# Tuning a minibinder for the lactose phosphotransferase system repressor

The surface this binder covers on the bacterial lactose phosphotransferase system repressor is mostly helical, with leucines and aromatic rings lying among many charged side chains. A 64-residue minibinder meets it chiefly through the second of its three helices.

Target sequence: MVKIETRHTRILEIVGDNERIEVKQLAELLKVSQVTVRKDLDILEEKGLLRREHGYAVMNASDDINNRLAFNYQIKRSIAKLAAELVKDGETVMIESGSSCALLAEELAANKKDVRIITNSAFIASYIREIPSVKIVLLGGDYQPKSQVMVGPITKKCAKDFFVDKLFVGTDGFTEKFGFTGNDLMRTETVQSMAESASHVVVLTDASKFKKQGVVAQFRKEEVDFVITDDAIPEYAREILLENNVELRTVKR

Starting binder: SEEEESRRGLRRLAAEFRRQIRSSTDKDERHDLRFKLFLARQLFFANGGSAAEDEANARRVAAE

Predicted starting complex, target first:
Amino acid sequence: MVKIETRHTRILEIVGDNERIEVKQLAELLKVSQVTVRKDLDILEEKGLLRREHGYAVMNASDDINNRLAFNYQIKRSIAKLAAELVKDGETVMIESGSSCALLAEELAANKKDVRIITNSAFIASYIREIPSVKIVLLGGDYQPKSQVMVGPITKKCAKDFFVDKLFVGTDGFTEKFGFTGNDLMRTETVQSMAESASHVVVLTDASKFKKQGVVAQFRKEEVDFVITDDAIPEYAREILLENNVELRTVKR
Amino acid sequence: SEEEESRRGLRRLAAEFRRQIRSSTDKDERHDLRFKLFLARQLFFANGGSAAEDEANARRVAAE
């Protein structure tokens, strides 16, 4: 029966895009009873795809790229569409891992002509593989199963053989003191090495990351050329980026 | 089993999204359909589906 599977897919879409949502609101959006929604949520929670919290449905937080892609999909897609405007037909670009970067890769593969994508993300390669005419160079290396990213010395060595105008990266946090920050040492070191092969570094992120701090310094403010985010970026971060000659582009949230 | 029935339903749903992507002439619609396909596939795997079954499903739809 396709009906329940369609409803479960829709639940994941709604919860991911709202971060958390009241069971009552979810039932209203789905046009079913709250009893039906609670049964659905019990099934999805048992499968580890979300959890219930005090009358709310909430996405599971994890380092799993599958969960991160579902989280705030619509704003990340808008950011990716704006980022794709920086890329010309026929260009070769480097794209690091991350869910916003995956949506950029999809935008480029689907909507630009003859763009080649160099990435260390097996997730990105898999996510866009069914798009006709896709051109991917997948950098090898030590594989992280949850993030589905290649890291380490082989990846860094492979990246050095390429020279591109733009590297697109995500981030895990930003502070006045440390600039852009990452949560994973190996991914952060790898992306820093990839940046050595690019003339420009472009950061894609939703504005929530400007209220977070990762554990590893990724890029100082002056090492980034573009930031593409949404208009909820805090004023302090906007001012810091402008003071450091970072071109800031925003989408409406 | 209940998981097995869910897997079959999700396989059919994923196939339908793949067909809709193939026939769509709207770039925004195709983008949204690829995301819906991704979610259906995550549910399929959560119900014991395998990457091999998913690949076979994709090939079957492509051959239609």

Every structure and change in binding here comes from computation, not measurement. Each mutant is built from and compared with the parent, meaning the best design so far, and replacements always refer to the binder.

## 1. H31Y/A40T

On the binder's second helix, His31 lies against target Arg77 and hydrogen-bonds to Glu106 and Glu107, while Ala40 grazes target Thr9. The predicted outcome, relative to the parent, is a loss.

Tyr31 trades those glutamate bonds for one to the backbone of target Leu103, and Thr40 bonds to Thr9. The larger ring may fit poorly, but either replacement could be responsible.

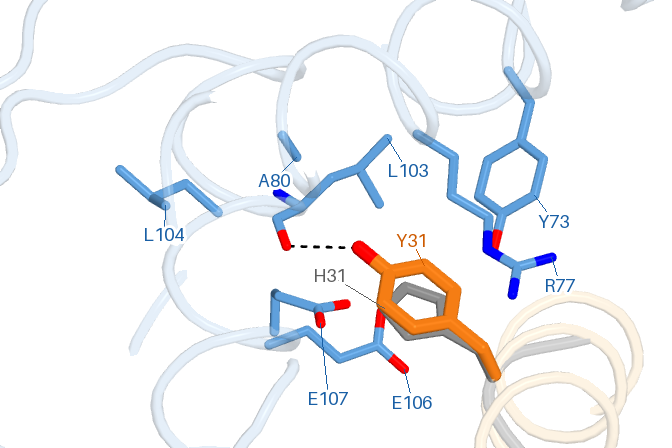
H31Y beside target Tyr73, Arg77, Leu103, Glu106 and Glu107, with the old side chain gray, the new one orange and target residues blue. In every panel, a dashed line is a polar contact in that particular model; the text goes by what most predictions agree on, which may be fewer bonds.

## 2. R12K/D32P

Binder Arg12, on the first helix, brushes target Val2, and Asp32, on the second, forms a salt bridge with target Arg77. Once both are replaced, the modelled interaction is undermined.

Lys12 has no stable contact, and Pro32 loses the bridge. Proline also lacks the backbone hydrogen that helices rely on, making it the likelier culprit.

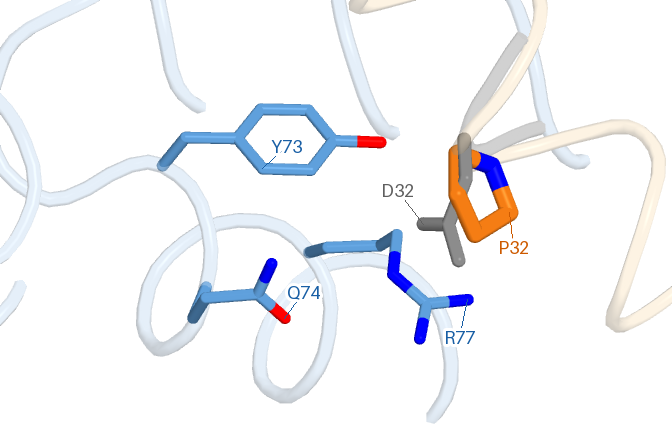
D32P with target Tyr73, Gln74 and Arg77.

## 3. L10R/R34I

Binder Leu10 rests on target Glu5, while Arg34 pairs with target Glu106 and leans on Ile131. With these replacements, the predicted association seems to deteriorate.

Arg10 adds a hydrogen bond to target His8, and Ile34 reaches target Tyr127. Losing the Glu106 salt bridge, along with binder Asn47's bond to target Lys47, may outweigh these additions.

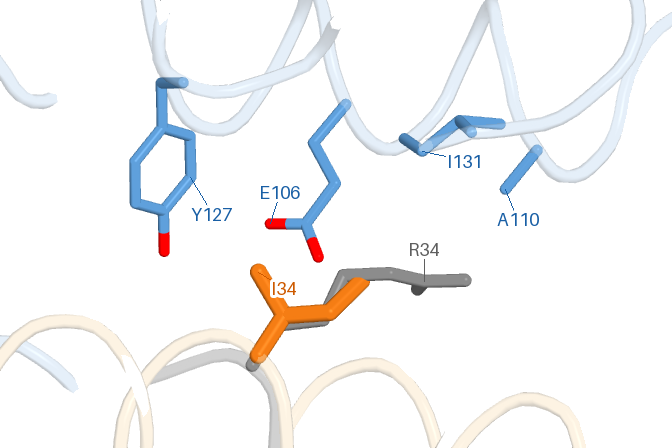
R34I with target Glu106, Tyr127 and Ile131.

## 4. H31Y/A40H

Binder His31, bonded to target Glu106 and Glu107, again becomes tyrosine, now with histidine replacing Ala40 near target Thr9. This mutant's predicted affinity decreases.

Tyr31 makes none of His31's hydrogen bonds, His40 bonds to Thr9, and binder Leu13 leaves target Glu5. Tyrosine is the common factor with the first mutant, though it is not tested alone.

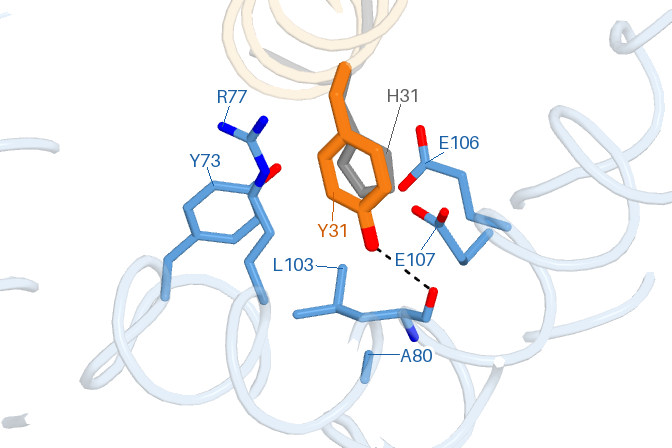
H31Y with target Tyr73, Arg77, Glu106 and Glu107.

## 5. R34I/A46Y

Binder Arg34 bridges to target Glu106, and Ala46, late in the second helix, sits against target Lys47. The double mutant is predicted to be a far weaker binder than the parent.

No reliable bound arrangement emerges, so there are no new contacts to read. Removing a salt bridge while adding bulk at a close contact may be too much to absorb.

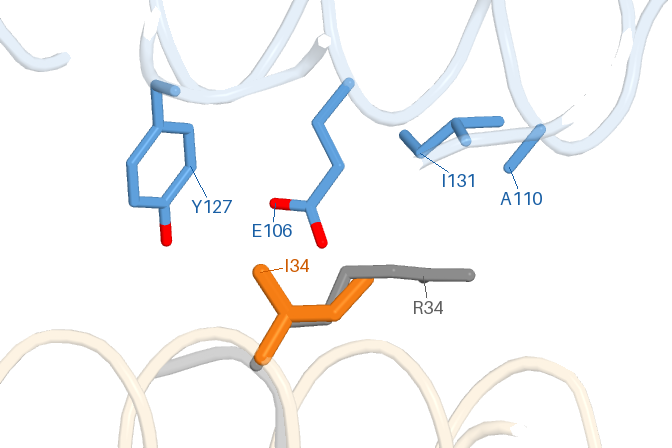
R34I near target Glu106, Ala110, Tyr127 and Ile131.

## 6. F17Y/K27R

Binder Phe17, on the first helix, has no lasting target contact, and Lys27, early in the second, touches target Asn111. Against the parent, the computed outcome is a gain, and both replacements carry forward.

Tyr17 skims target Thr6 and Thr9. Arg27 forms a salt bridge with target Glu107, despite approaching the positive Arg77. Binder Leu39 also picks up target Leu12, while His31 loses its bond to Glu107. This mutant alone cannot show which replacement helps.

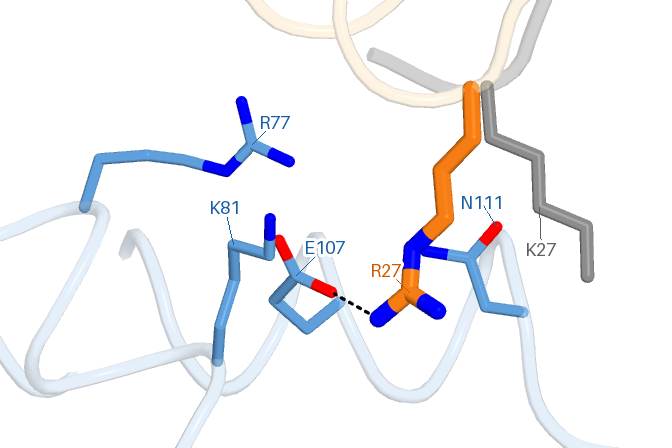
K27R with target Arg77, Lys81, Glu107 and Asn111.

## 7. N47E

In the new parent, binder Asn47 only grazes target Lys47. Once N47E is made, the predicted interaction is preserved, and the parent stays.

Glu47 forms a salt bridge with that lysine, but binder Glu3 loses its own. One charge pair apparently substitutes for another.

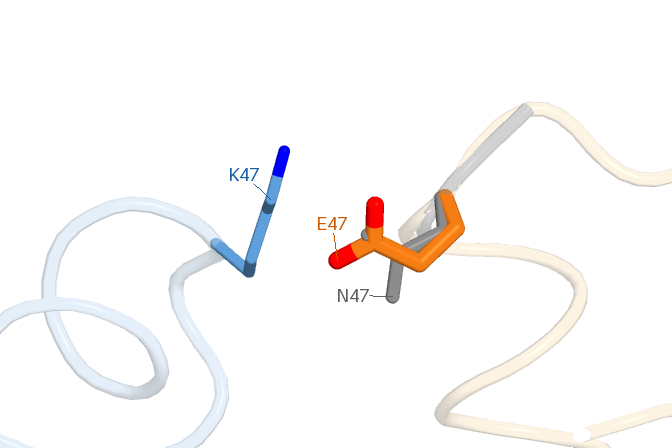
N47E beside target Lys47.

## 8. E3Y

Glu3, near the start of the binder, pairs with target Lys47. With E3Y, the modelled association seems to weaken.

Tyr3 only brushes target Glu46 and Lys47. Although binder Ala46 gains contact with the lysine, that probably cannot make up for the lost charge attraction.

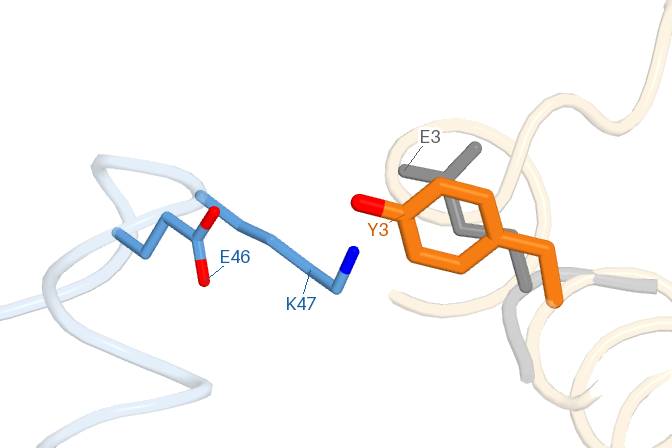
E3Y with target Glu46 and Lys47.

## 9. L39N

Midway along the binder's second helix, Leu39 nestles against target Thr9, Leu12 and Glu13. The mutant's predicted affinity falls sharply.

The binder no longer settles into a trustworthy position. Asparagine is shorter and polar, so it likely sacrifices hydrophobic packing and puts an amide where it is poorly satisfied.

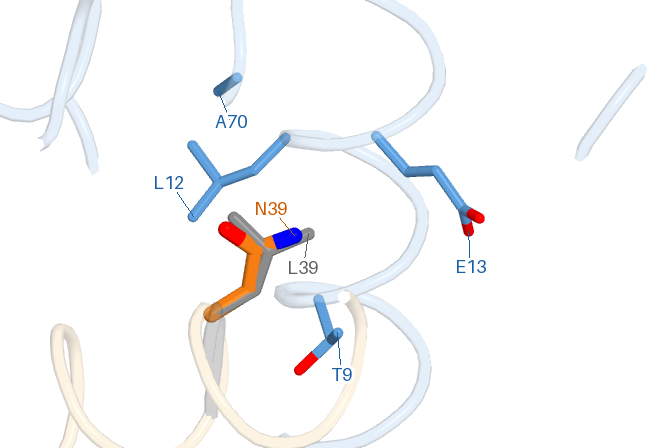
L39N laid onto the parent's pose, with target Thr9, Leu12, Glu13 and Ala70.

## 10. R27K

Binder Arg27, which pairs with target Glu107 and touches Asn111, reverts to lysine. The result is expected to bind comparably to the parent, which keeps arginine.

Lys27 loses the bridge and scarcely reaches target Arg77 and Asn111. Since this mutant is simply the starting design plus F17Y, the tyrosine probably supplies most of the earlier gain, though its light contacts don't explain how.

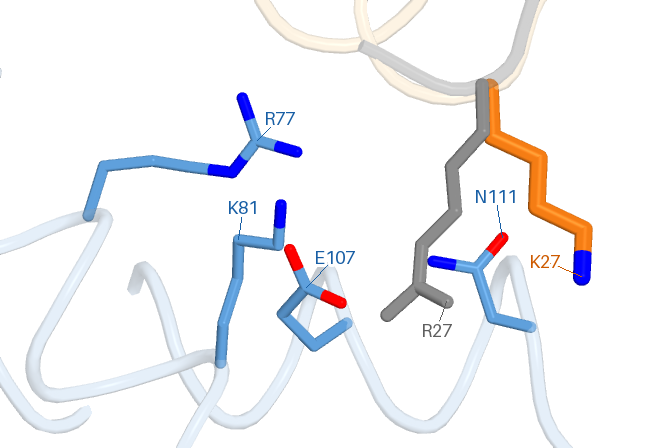
R27K with target Arg77, Glu107 and Asn111.

## 11. Q42R

Gln42, on the binder's second helix, rests against target Asn66. The predicted outcome is a wash, so glutamine stays.

Arg42 keeps that contact and hydrogen-bonds to target Asn67, while binder His31 regains its bond to target Glu107. The new bonds may only repay the cost of stripping water from polar groups.

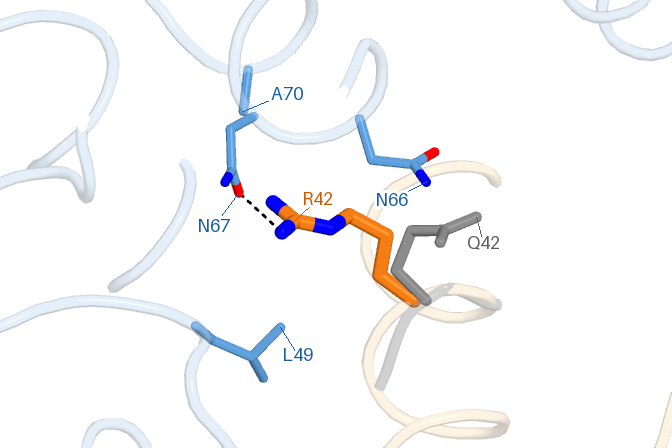
Q42R with target Asn66 and Asn67.

## 12. E2D/E55R

Binder Glu2 has no regular target partner, while Glu55, on the third helix, pairs with target Arg129. Once both are replaced, the computed interaction weakens.

Asp2 remains unengaged, and Arg55 hardly meets Arg129. Turning an attractive pair into two positive charges is the likelier cause.

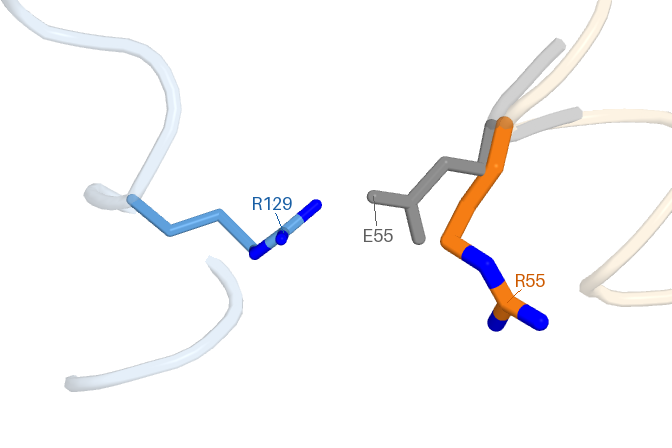
E55R beside target Arg129.

## 13. F38Y

Phe38, central to the binder's second helix, sits among target Asn66, Leu69, Phe123 and Tyr127. With F38Y, the predicted association seems to deteriorate.

Tyr38 keeps these neighbors and adds hydrogen bonds to Asn66, so contacts alone don't explain the loss. Burying a hydroxyl in this largely hydrophobic patch may cost more than the bonds return.

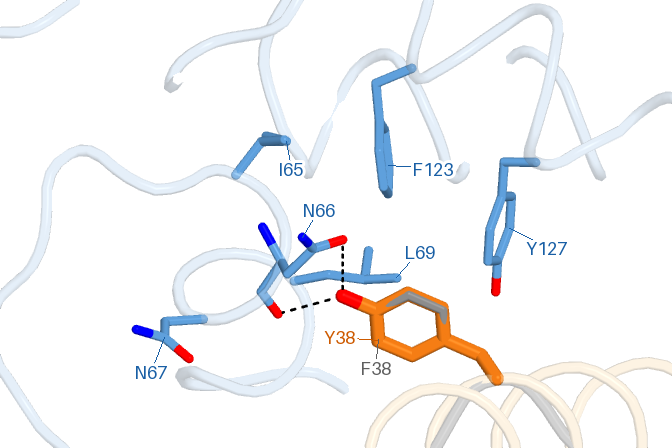
F38Y among target Asn66, Leu69, Phe123 and Tyr127.

## 14. K36L

Lys36, also on the binder's second helix, forms a salt bridge with target Glu13. The mutant's computed affinity drops steeply.

No dependable complex is predicted. Leucine cannot balance the glutamate's charge, which suggests that this pair helps anchor the helix.

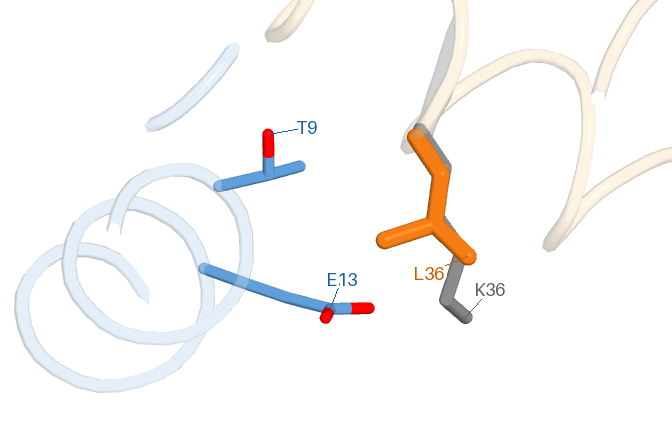
K36L laid onto the parent's pose, with target Thr9 and Glu13.

## 15. H31A

Binder His31 now presses against target Arg77, Glu106 and Glu107, hydrogen-bonding to Glu106 and Asn111. The H31A mutant is predicted to be a stronger binder and becomes the parent.

Ala31 retains only the Arg77 contact and a backbone hydrogen bond to target Tyr73. Alanine favors helices and may relieve crowding among these charged residues, which would also fit the losses in both Tyr31 mutants.

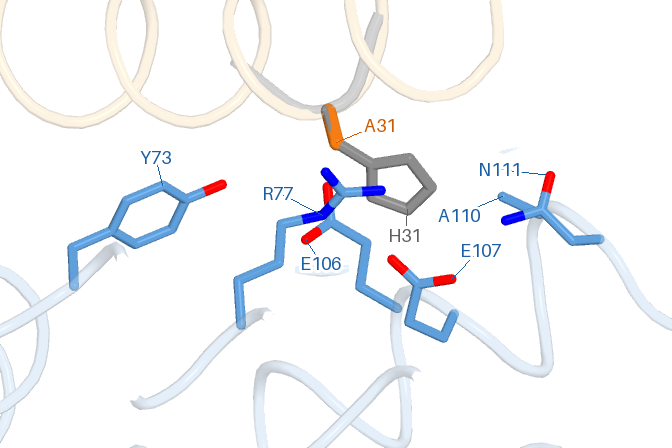
H31A with target Tyr73, Arg77, Glu106, Glu107 and Asn111.

## 16. D32E/F45L

In this parent, binder Asp32 lies near the similarly charged target Glu13, and Phe45 has no persistent target contact. The predicted outcome is a draw, and neither replacement is kept.

Glu32 grazes target Tyr73 and Gln74, and Leu45 stays unengaged, so probably little of importance changes.

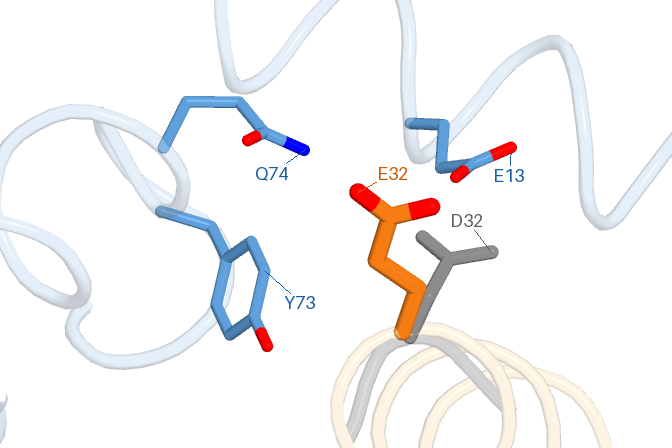
D32E with target Glu13, Tyr73 and Gln74.

## 17. A46F

Binder Ala46 sits against target Lys47. Once A46F is made, the modelled interaction is undermined.

Phe46 settles on target Leu49, which binder Leu43 stops touching. The ring seems to displace existing packing, consistent with the poor prediction for the mutant containing A46Y.

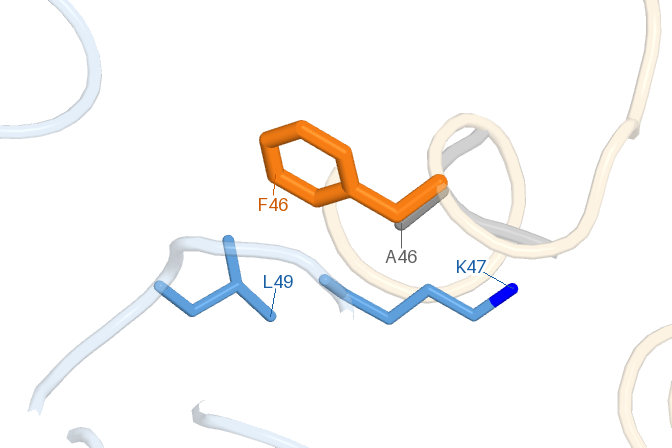
A46F with target Lys47 and Leu49.

## What this target wants

The best design is F17Y/K27R/H31A, predicted to bind far better than the start, with a confidently modelled interface.

Final binder: SEEEESRRGLRRLAAEYRRQIRSSTDRDERADLRFKLFLARQLFFANGGSAAEDEANARRVAAE

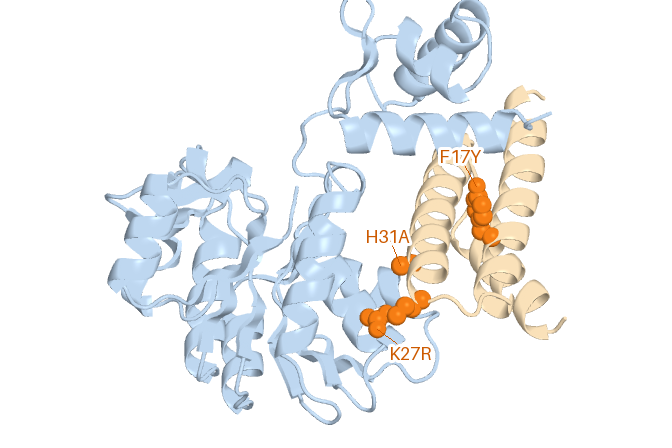
The final complex, with the target pale blue, the binder pale orange and the F17Y/K27R/H31A side chains as orange spheres.

The predictions favor a hydrophobic stripe on the binder's second helix: Phe35 on target Ala70 and Tyr73, Phe38 against target Leu69, Phe123 and Tyr127, and Leu39 and Leu43 around target Thr9 and Leu12. Around it they favor complementary charges, most clearly binder Lys36 with target Glu13, and also Glu3 with target Lys47. Double mutants suggest the same for binder Arg34 with target Glu106 and binder Glu55 with target Arg129.

Elsewhere on the binder, they favor small alanines at 31 and 46, probably tyrosine at 17, and either lysine or arginine at 27. They argue against polar groups at 38 and 39, large rings at 31 and 46, and probably proline within the second helix. Extra hydrogen bonds, on their own, are a poor guide to better predicted binding on this surface.